Sequence changes in a nanobody directed at a Ner DNA-binding protein

The target was a Ner winged helix-turn-helix DNA-binding domain-containing protein from Alphaproteobacteria, possibly represented here by a single domain.

Target sequence: MARTADMVPAEIRFRLNSKGLTFADVDRAYGLKDGTARKAARQPHIDGELAIAEMLSCSPRELWPSRFGVGGKRLKPQPVKNYTDPPRLSHRQKQRAA

The binder was a 125-residue nanobody, numbered sequentially along its chain rather than by an antibody scheme.

Starting sequence: QVQLVESGGGSVQAGGSLRLSCAASGTFSSIYIMGWFRQAPGKEREGVAALVTPSGSTYYADSVKGRFTVSLDNAKNTVYLQMNSLKPEDTALYYCAAGAFISRGKLIPSNYKYWGQGTQVTVSA

The two are predicted to dock like this:
Amino acid sequence: MARTADMVPAEIRFRLNSKGLTFADVDRAYGLKDGTARKAARQPHIDGELAIAEMLSCSPRELWPSRFGVGGKRLKPQPVKNYTDPPRLSHRQKQRAA
Amino acid sequence: QVQLVESGGGSVQAGGSLRLSCAASGTFSSIYIMGWFRQAPGKEREGVAALVTPSGSTYYADSVKGRFTVSLDNAKNTVYLQMNSLKPEDTALYYCAAGAFISRGKLIPSNYKYWGQGTQVTVSA
């Protein structure tokens, strides 16, 4: 089921943890540079996206719809806004606004 | 280190079924992919099926899709290959393999570090 918004990094971590995995485990399992999976959770990174999605038994589009366009093709180039990290404490910003 | 022991091979007539088992022991927590490979006389070893252990994702050679099923029993550290609708061309020595890395080539033998000794499957016409 395609999401309407990108899964936040904390939820991705939670789902990996439920399988006994960390972002570092994903890097190790796929031979990726340290920090790659964690980076991919926050901004476009094709190798990290593919690794996380496979570990979670889903497609990258299911995790990060904003990185894909109409017809399901990964955007190339990625929108600049996809490289802008949201505040780490976005729930505090929601609490303040609410 | 990881040790792999296959079992369940044998002879069967075409159309029959066999279930192969591969018991893994040792430092299994570092294994992220399990695969089944086969080698027929005079042929290169080829990938048959693979399973990514944390997710359960499966991959199959085109020649076995719809007939073979790979599965994992985490409690027993055992991977299975259910082979249905067997054909004479499935005759081969079948190997279980395990990898510490998940490569794009799930069915490429050189991507697997640990290997069993193999179990023979013979399918007569």
């Amino acid at each position: 089921m395609a999401r309407t918004a990108d899964m936040v990094p904390a939820e991705i971590r939670f789902r990996l943890n439920s399988k006994g995995l960390t972002f570092a485990d994903v890097d190790r399992a796929y031979g990726l540079k340290d920090g790659t999976a964690r980076k991919a959770a926050r901004q476009p990174h094709i190798d990290g996206e593919l690794a996380i999605a496979e570990m979670l038994s889903c497609s990258p589009r299911e995790l990060w719809p904003s990185r894909f366009g109409v017809g399901g093709k990964r955007l190339k180039p990625q929108p600049v806004k996809n490289y802008t990290d949201p505040p780490r404490l976005s729930h505090r910003q929601k609490q303040r606004a609410a | 280190q990881v040790q792999l022991v296959e079992s369940g091979g044998g002879s069967v007539q075409a159309g029959g079924s066999l279930r192969l088992s591969c018991a893994a022991s040792g430092t299994f927590s570092s294994i992220y992919i399990m695969g089944w490979f086969r080698q027929a006389p005079g042929k290169e070893r080829e990938g048959v099926a693979a399973l990514v252990t944390p997710s359960g994702s499966t991959y199959y050679a085109d020649s076995v899709k719809g007939r073979f099923t790979v599965s994992l029993d985490n409690a027993k550290n055992t991977v299975y290959l259910q082979m249905n609708s067997l054909k004479p061309e499935d005759t081969a020595l079948y190997y279980c393999a395990a990898g510490a890395f998940i490569s794009r080539g799930k069915l490429i033998p050189s991507n697997y570090k640990y290997w069993g000794q193999g179990t023979q499957v013979t399918v007569s016409a």

The site comprised target Lys19, Asp25, Arg28, Ala29, Tyr30, Glu54 and Met55 in helices, and Leu21, Gly31 and Ser57 in loops. All structures and binding outcomes were computed, and none was measured. Each round changed the running best, initially the starting design, and was compared with it.

Round 1 made the change Lys106Arg in the binder's CDR3, where lysine formed a salt bridge with target Glu54. The change was expected to leave affinity essentially intact and was not kept. Arginine formed the same bridge, suggesting that either positive side chain could serve.

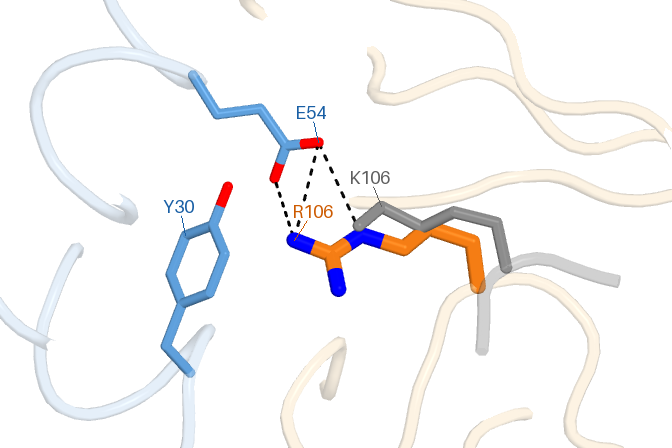
Lys106Arg near target Tyr30 and Glu54, with the old side chain gray, the new one orange and target residues blue. Throughout, dashed lines are the polar contacts of just the one model drawn; a bond that most other predictions lack is treated as absent in the text.

Round 2 combined Ser57Ala and Tyr59Gln in CDR2. The serine had grazed target Glu54 and Ser57, and the tyrosine had hydrogen-bonded to Glu54. Predicted affinity decreased relative to the running best. Alanine only brushed Glu54, and glutamine made no stable contact. The shorter glutamine probably could not reach the carboxylate, although the two changes were not separated.

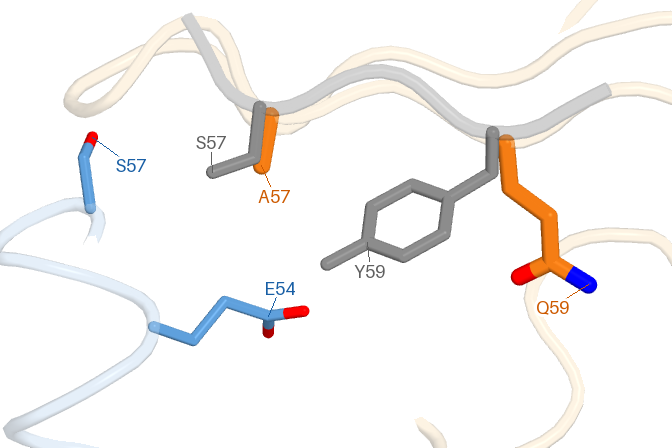
Ser57Ala and Tyr59Gln with target Glu54 and Ser57.

Round 3 introduced Ile102Glu in CDR3. The isoleucine had packed against target Ala29, Tyr30 and Met55 and shared a backbone-to-backbone hydrogen bond with Ala29. The predicted result was severe impairment of binding. The variant could not be placed reliably on the target, plausibly because a carboxylate is costly to bury in a hydrophobic patch close to the acidic Glu54.

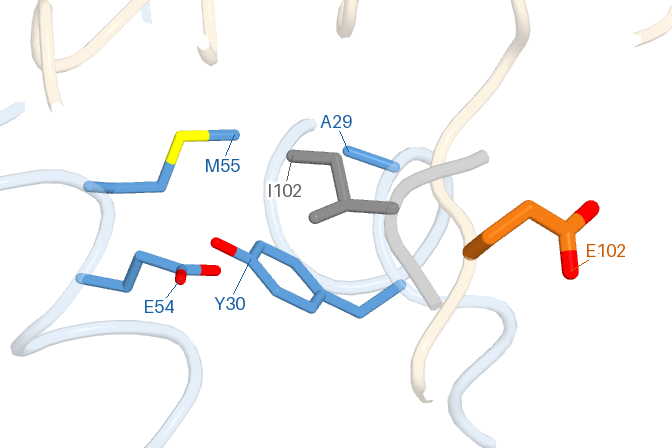
Ile102Glu, overlaid on the earlier pose, with target Ala29, Tyr30, Glu54 and Met55.

Round 4 tried Ala100Val at a CDR3 position in marginal contact with target Arg28 and Ala29. Modelled binding held steady, and alanine stayed. Valine merely grazed Ala29, so its extra carbons apparently found little to pack against.

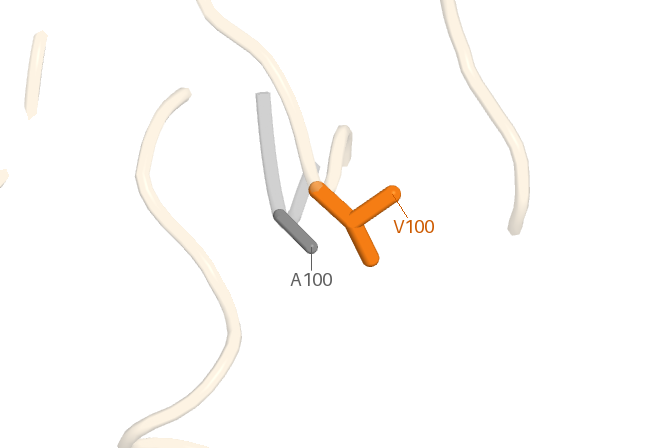
Close-up of Ala100Val, with no target residue near enough to be drawn.

Round 5 tested Ser55Tyr in CDR2. The serine had rested on target Met55, hydrogen-bonded to the backbone of Glu54 and used its own backbone to bond to target Ser57. The variant's affinity was estimated to be far lower than that of the running best. No dependable binding mode emerged, suggesting that a rigid aromatic ring did not fit where serine had sat.

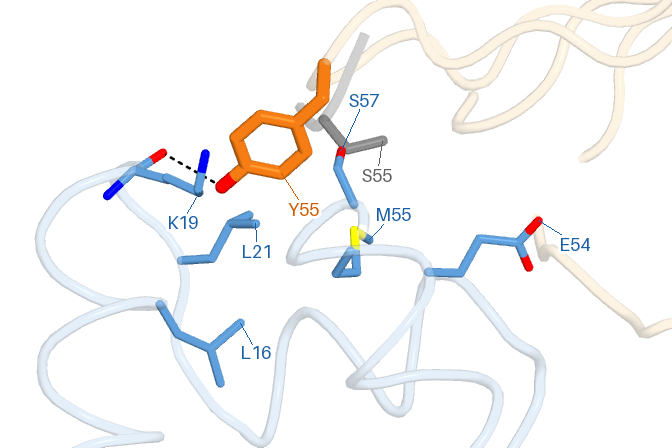
Ser55Tyr with target Leu16, Lys19, Leu21, Glu54, Met55 and Ser57.

Round 6 paired Val52Arg with Tyr59Ile in CDR2. The valine had lightly touched target Glu54 and Met55, and the tyrosine had hydrogen-bonded to Glu54. The pair was expected to lower affinity sharply. The modelled placement became uncertain. Crowding by arginine, loss of the tyrosine hydroxyl or both could have been responsible.

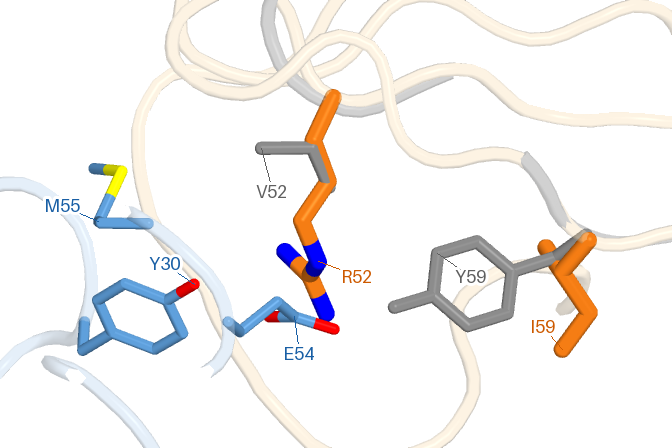
Val52Arg and Tyr59Ile, overlaid on the earlier pose, with target Tyr30, Glu54 and Met55.

Round 7 made Pro54Val and Ser57Asn in CDR2. The proline had packed on target Leu21 and Met55, while the serine had grazed target Glu54 and Ser57. Computed affinity fell relative to the running best. Valine kept only the Met55 contact, and asparagine remained as marginal as serine. Binder Ser55 also lost its packing and both hydrogen bonds, which suggested that the pair had shifted the loop.

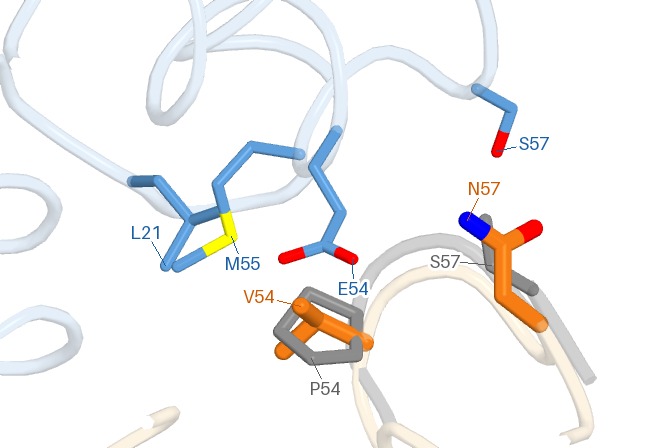
Pro54Val and Ser57Asn with target Leu21, Glu54, Met55 and Ser57.

Round 8 introduced Val52Ile alone, replacing the valine that lay loosely against target Glu54 and Met55. The prediction was improved binding, and the variant became the running best. Isoleucine packed on Glu54, and binder Ser57 gained a hydrogen bond to target Ser57. The added carbon probably filled a gap, outweighing the loss of binder Ser55's bond to the Glu54 backbone and of binder Ile102's packing on Ala29.

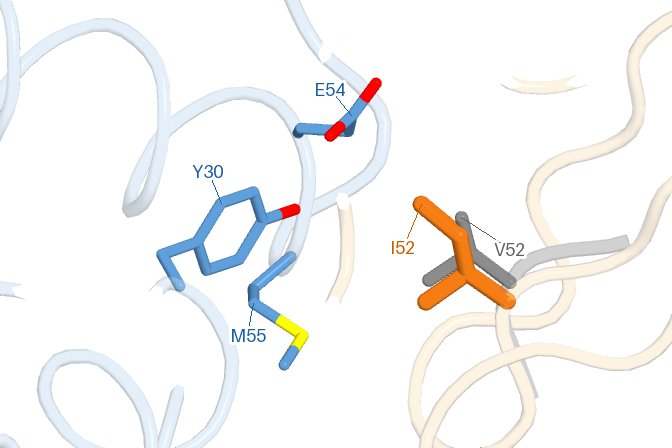
Val52Ile with target Tyr30, Glu54 and Met55.

Round 9 tried Phe101Tyr in CDR3, where the ring lay against target Gly31. Binding was unchanged in the model, and the change was not adopted. Tyrosine packed on Gly31 in turn, and its hydroxyl appeared to add nothing.

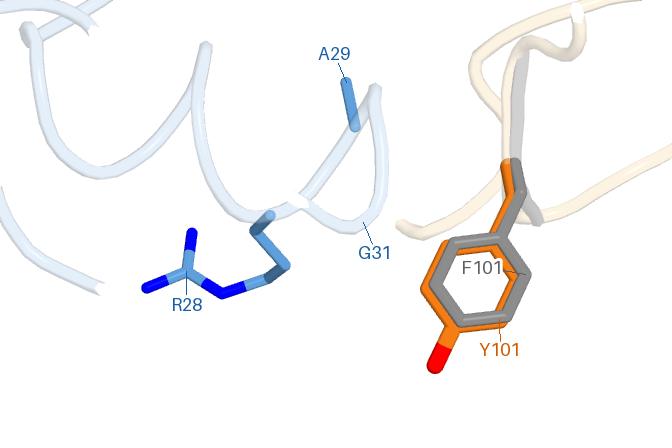
Phe101Tyr with target Arg28, Ala29 and Gly31.

Round 10 combined Ser55Tyr with Tyr59His. The serine still packed on target Met55 and made its backbone bond to target Ser57, and the tyrosine still bonded to Glu54. Affinity was estimated to be much lower than that of the running best. The variant had no reliable position on the target. Ser55Tyr alone had done the same in round 5, so the effect of histidine could not be judged.

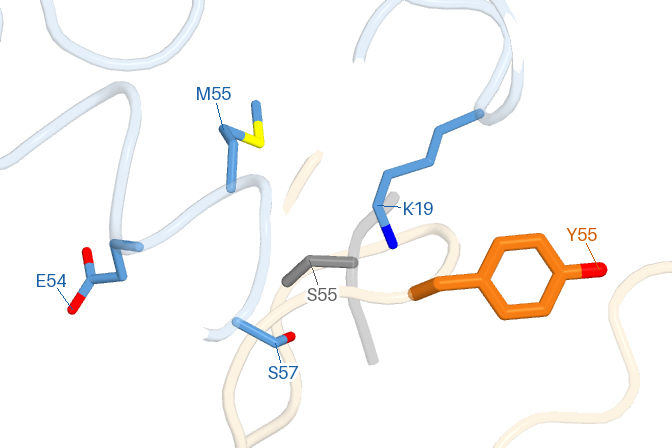
Ser55Tyr with target Lys19, Glu54, Met55 and Ser57.

Round 11 tested Tyr59Phe and Lys106Leu, at residues that engaged target Glu54 through a hydrogen bond and a salt bridge, respectively. These changes were expected to reduce affinity greatly. No well-defined complex was obtained. Neither replacement can hydrogen-bond through its side chain, so the carboxylate was probably left without partners, though the share of each change was unknown.

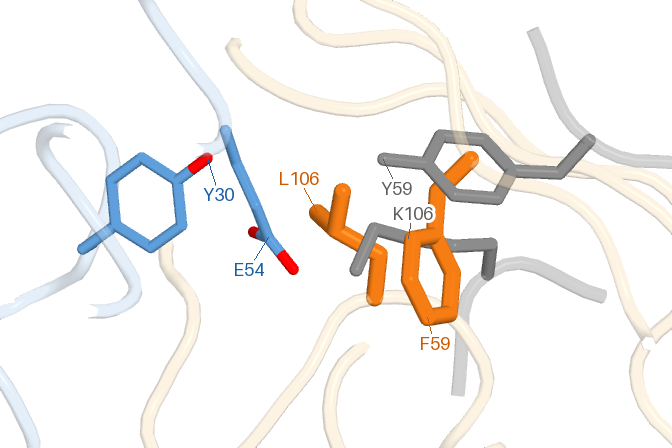
Tyr59Phe and Lys106Leu with target Tyr30 and Glu54.

Round 12 made Tyr32Phe in CDR1 and Phe101Ile in CDR3, whose original rings packed on target Ala29 and Gly31, respectively. Predicted affinity increased relative to the running best, and both changes were carried forward. Phe32 packed on Arg28 as well as Ala29, while Ile101 only skimmed target residues 28 to 31. Removing the hydroxyl or the neighboring bulk may have let the ring at position 32 settle against the helix.

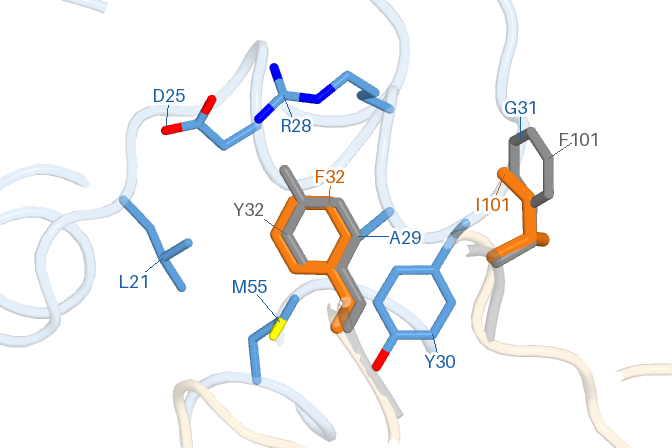
Tyr32Phe and Phe101Ile with target Leu21, Asp25, Arg28, Ala29, Tyr30, Gly31 and Met55.

Round 13 introduced Ile101Thr and Ile108Leu in CDR3. The first isoleucine had skimmed target residues 28 to 31, and the second had no lasting contact. The computed verdict was no appreciable change in binding, and neither was retained. Threonine brushed Arg28 and Ala29, and leucine stayed clear of the target, consistent with both positions being peripheral.

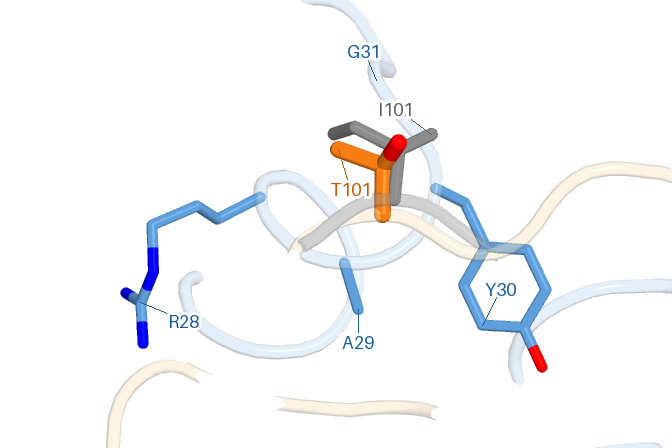
Ile101Thr with target Arg28, Ala29, Tyr30 and Gly31.

Round 14 tried Ile52Ser, replacing the side chain that packed on target Glu54. Modelled binding dropped. Serine made no persistent contact and was presumably too small to fill the space. Valine and isoleucine had both reached the target, supporting a need for nonpolar bulk here.

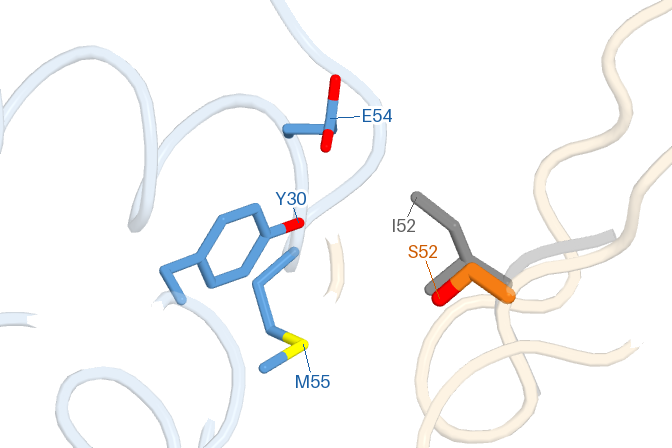
Ile52Ser with target Tyr30, Glu54 and Met55.

Round 15 paired Ser57Asn with Ala100Glu. The serine had hydrogen-bonded to target Ser57, and the alanine had grazed Arg28 and Ala29. The variant's affinity was estimated to be higher than that of the running best, which it replaced. Asparagine kept the bond to target Ser57, packed against that residue and added a hydrogen bond to the Glu54 backbone. Glu100 remained marginal, with no salt bridge to Arg28. The contacts pointed to the longer amide, but it was never tested alone, and it had not made these bonds alongside Val52 and Val54 in round 7.

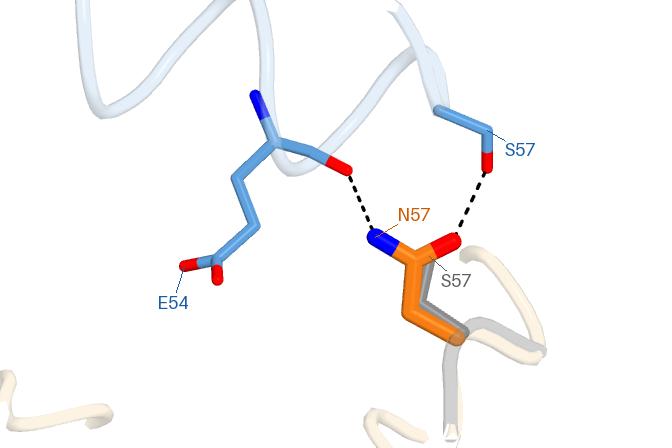
Ser57Asn with target Glu54 and Ser57.

Round 16 tested Ile52Met and Ser55Glu, at residues that packed on target Glu54 and Met55, respectively. The pair was expected to leave affinity about the same and was not kept. Methionine packed on both of those target residues, and glutamate packed on target Lys19 and formed a salt bridge with it. Binder Phe32 gained contacts with Leu21 and Asp25, and binder Pro54 traded Met55 for Gly20, but Asn57 lost its bond to the Glu54 backbone. Gains and losses apparently cancelled. Unlike tyrosine, flexible glutamate was accommodated at position 55, at least alongside Met52.

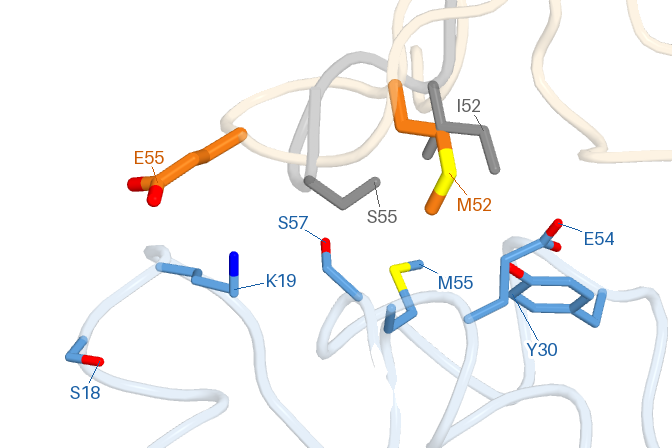
Ile52Met and Ser55Glu with target Ser18, Lys19, Tyr30, Glu54, Met55 and Ser57.

Round 17 made Pro54Lys in CDR2 and Gly105Leu in CDR3. The proline had packed on target Leu21 and Met55, and the glycine had no stable contact. Predicted affinity rose relative to the running best, and both changes were kept. Lysine packed only on Leu21, and leucine did not engage the target, so the contacts did not explain the gain.

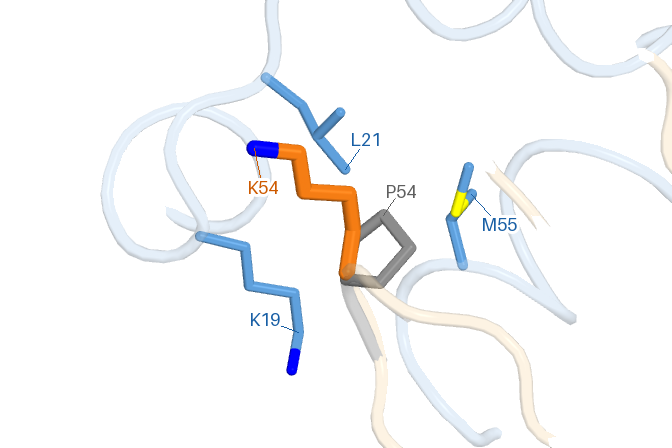
Pro54Lys with target Lys19, Leu21 and Met55.

The round 17 variant was the best design overall, carrying Tyr32Phe, Val52Ile, Pro54Lys, Ser57Asn, Ala100Glu, Phe101Ile and Gly105Leu. Its interface was modelled with confidence, and its predicted binding was far better than that of the starting design.

Final sequence: QVQLVESGGGSVQAGGSLRLSCAASGTFSSIFIMGWFRQAPGKEREGVAALITKSGNTYYADSVKGRFTVSLDNAKNTVYLQMNSLKPEDTALYYCAAGEIISRLKLIPSNYKYWGQGTQVTVSA

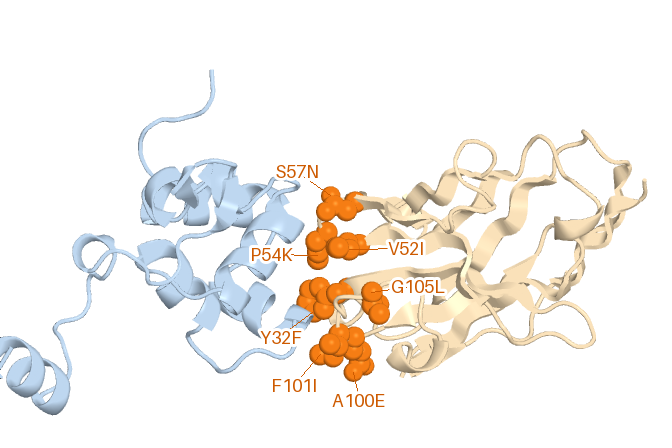
The final complex, with the target pale blue, the binder pale orange and side chains that differ from the start as orange spheres.

Taken together, the predictions favored a binder that surrounded target Glu54. This meant lysine or arginine at binder position 106 for the salt bridge, tyrosine at 59 for a hydrogen bond, and a medium-sized hydrophobic residue such as isoleucine at 52 for packing. In the best design, asparagine at 57 also bonded to the Glu54 backbone and to target Ser57. Every variant lacking Tyr59 fared worse, although each carried a second change.

The predictions also favored nonpolar packing on the rest of the site, with binder Ile102 against target Tyr30 and bonded through its backbone to Ala29, and Phe32 against Arg28 and Ala29. A compact serine at binder position 55 suited target Met55, while the lysine at 54 covered Leu21. Positions 100 and 101 tolerated varied side chains. The changes to avoid, according to the models, were an acid at 102, a bulky aromatic at 55, a small polar residue at 52, and the joint removal of the hydroxyl at 59 and the positive charge at 106.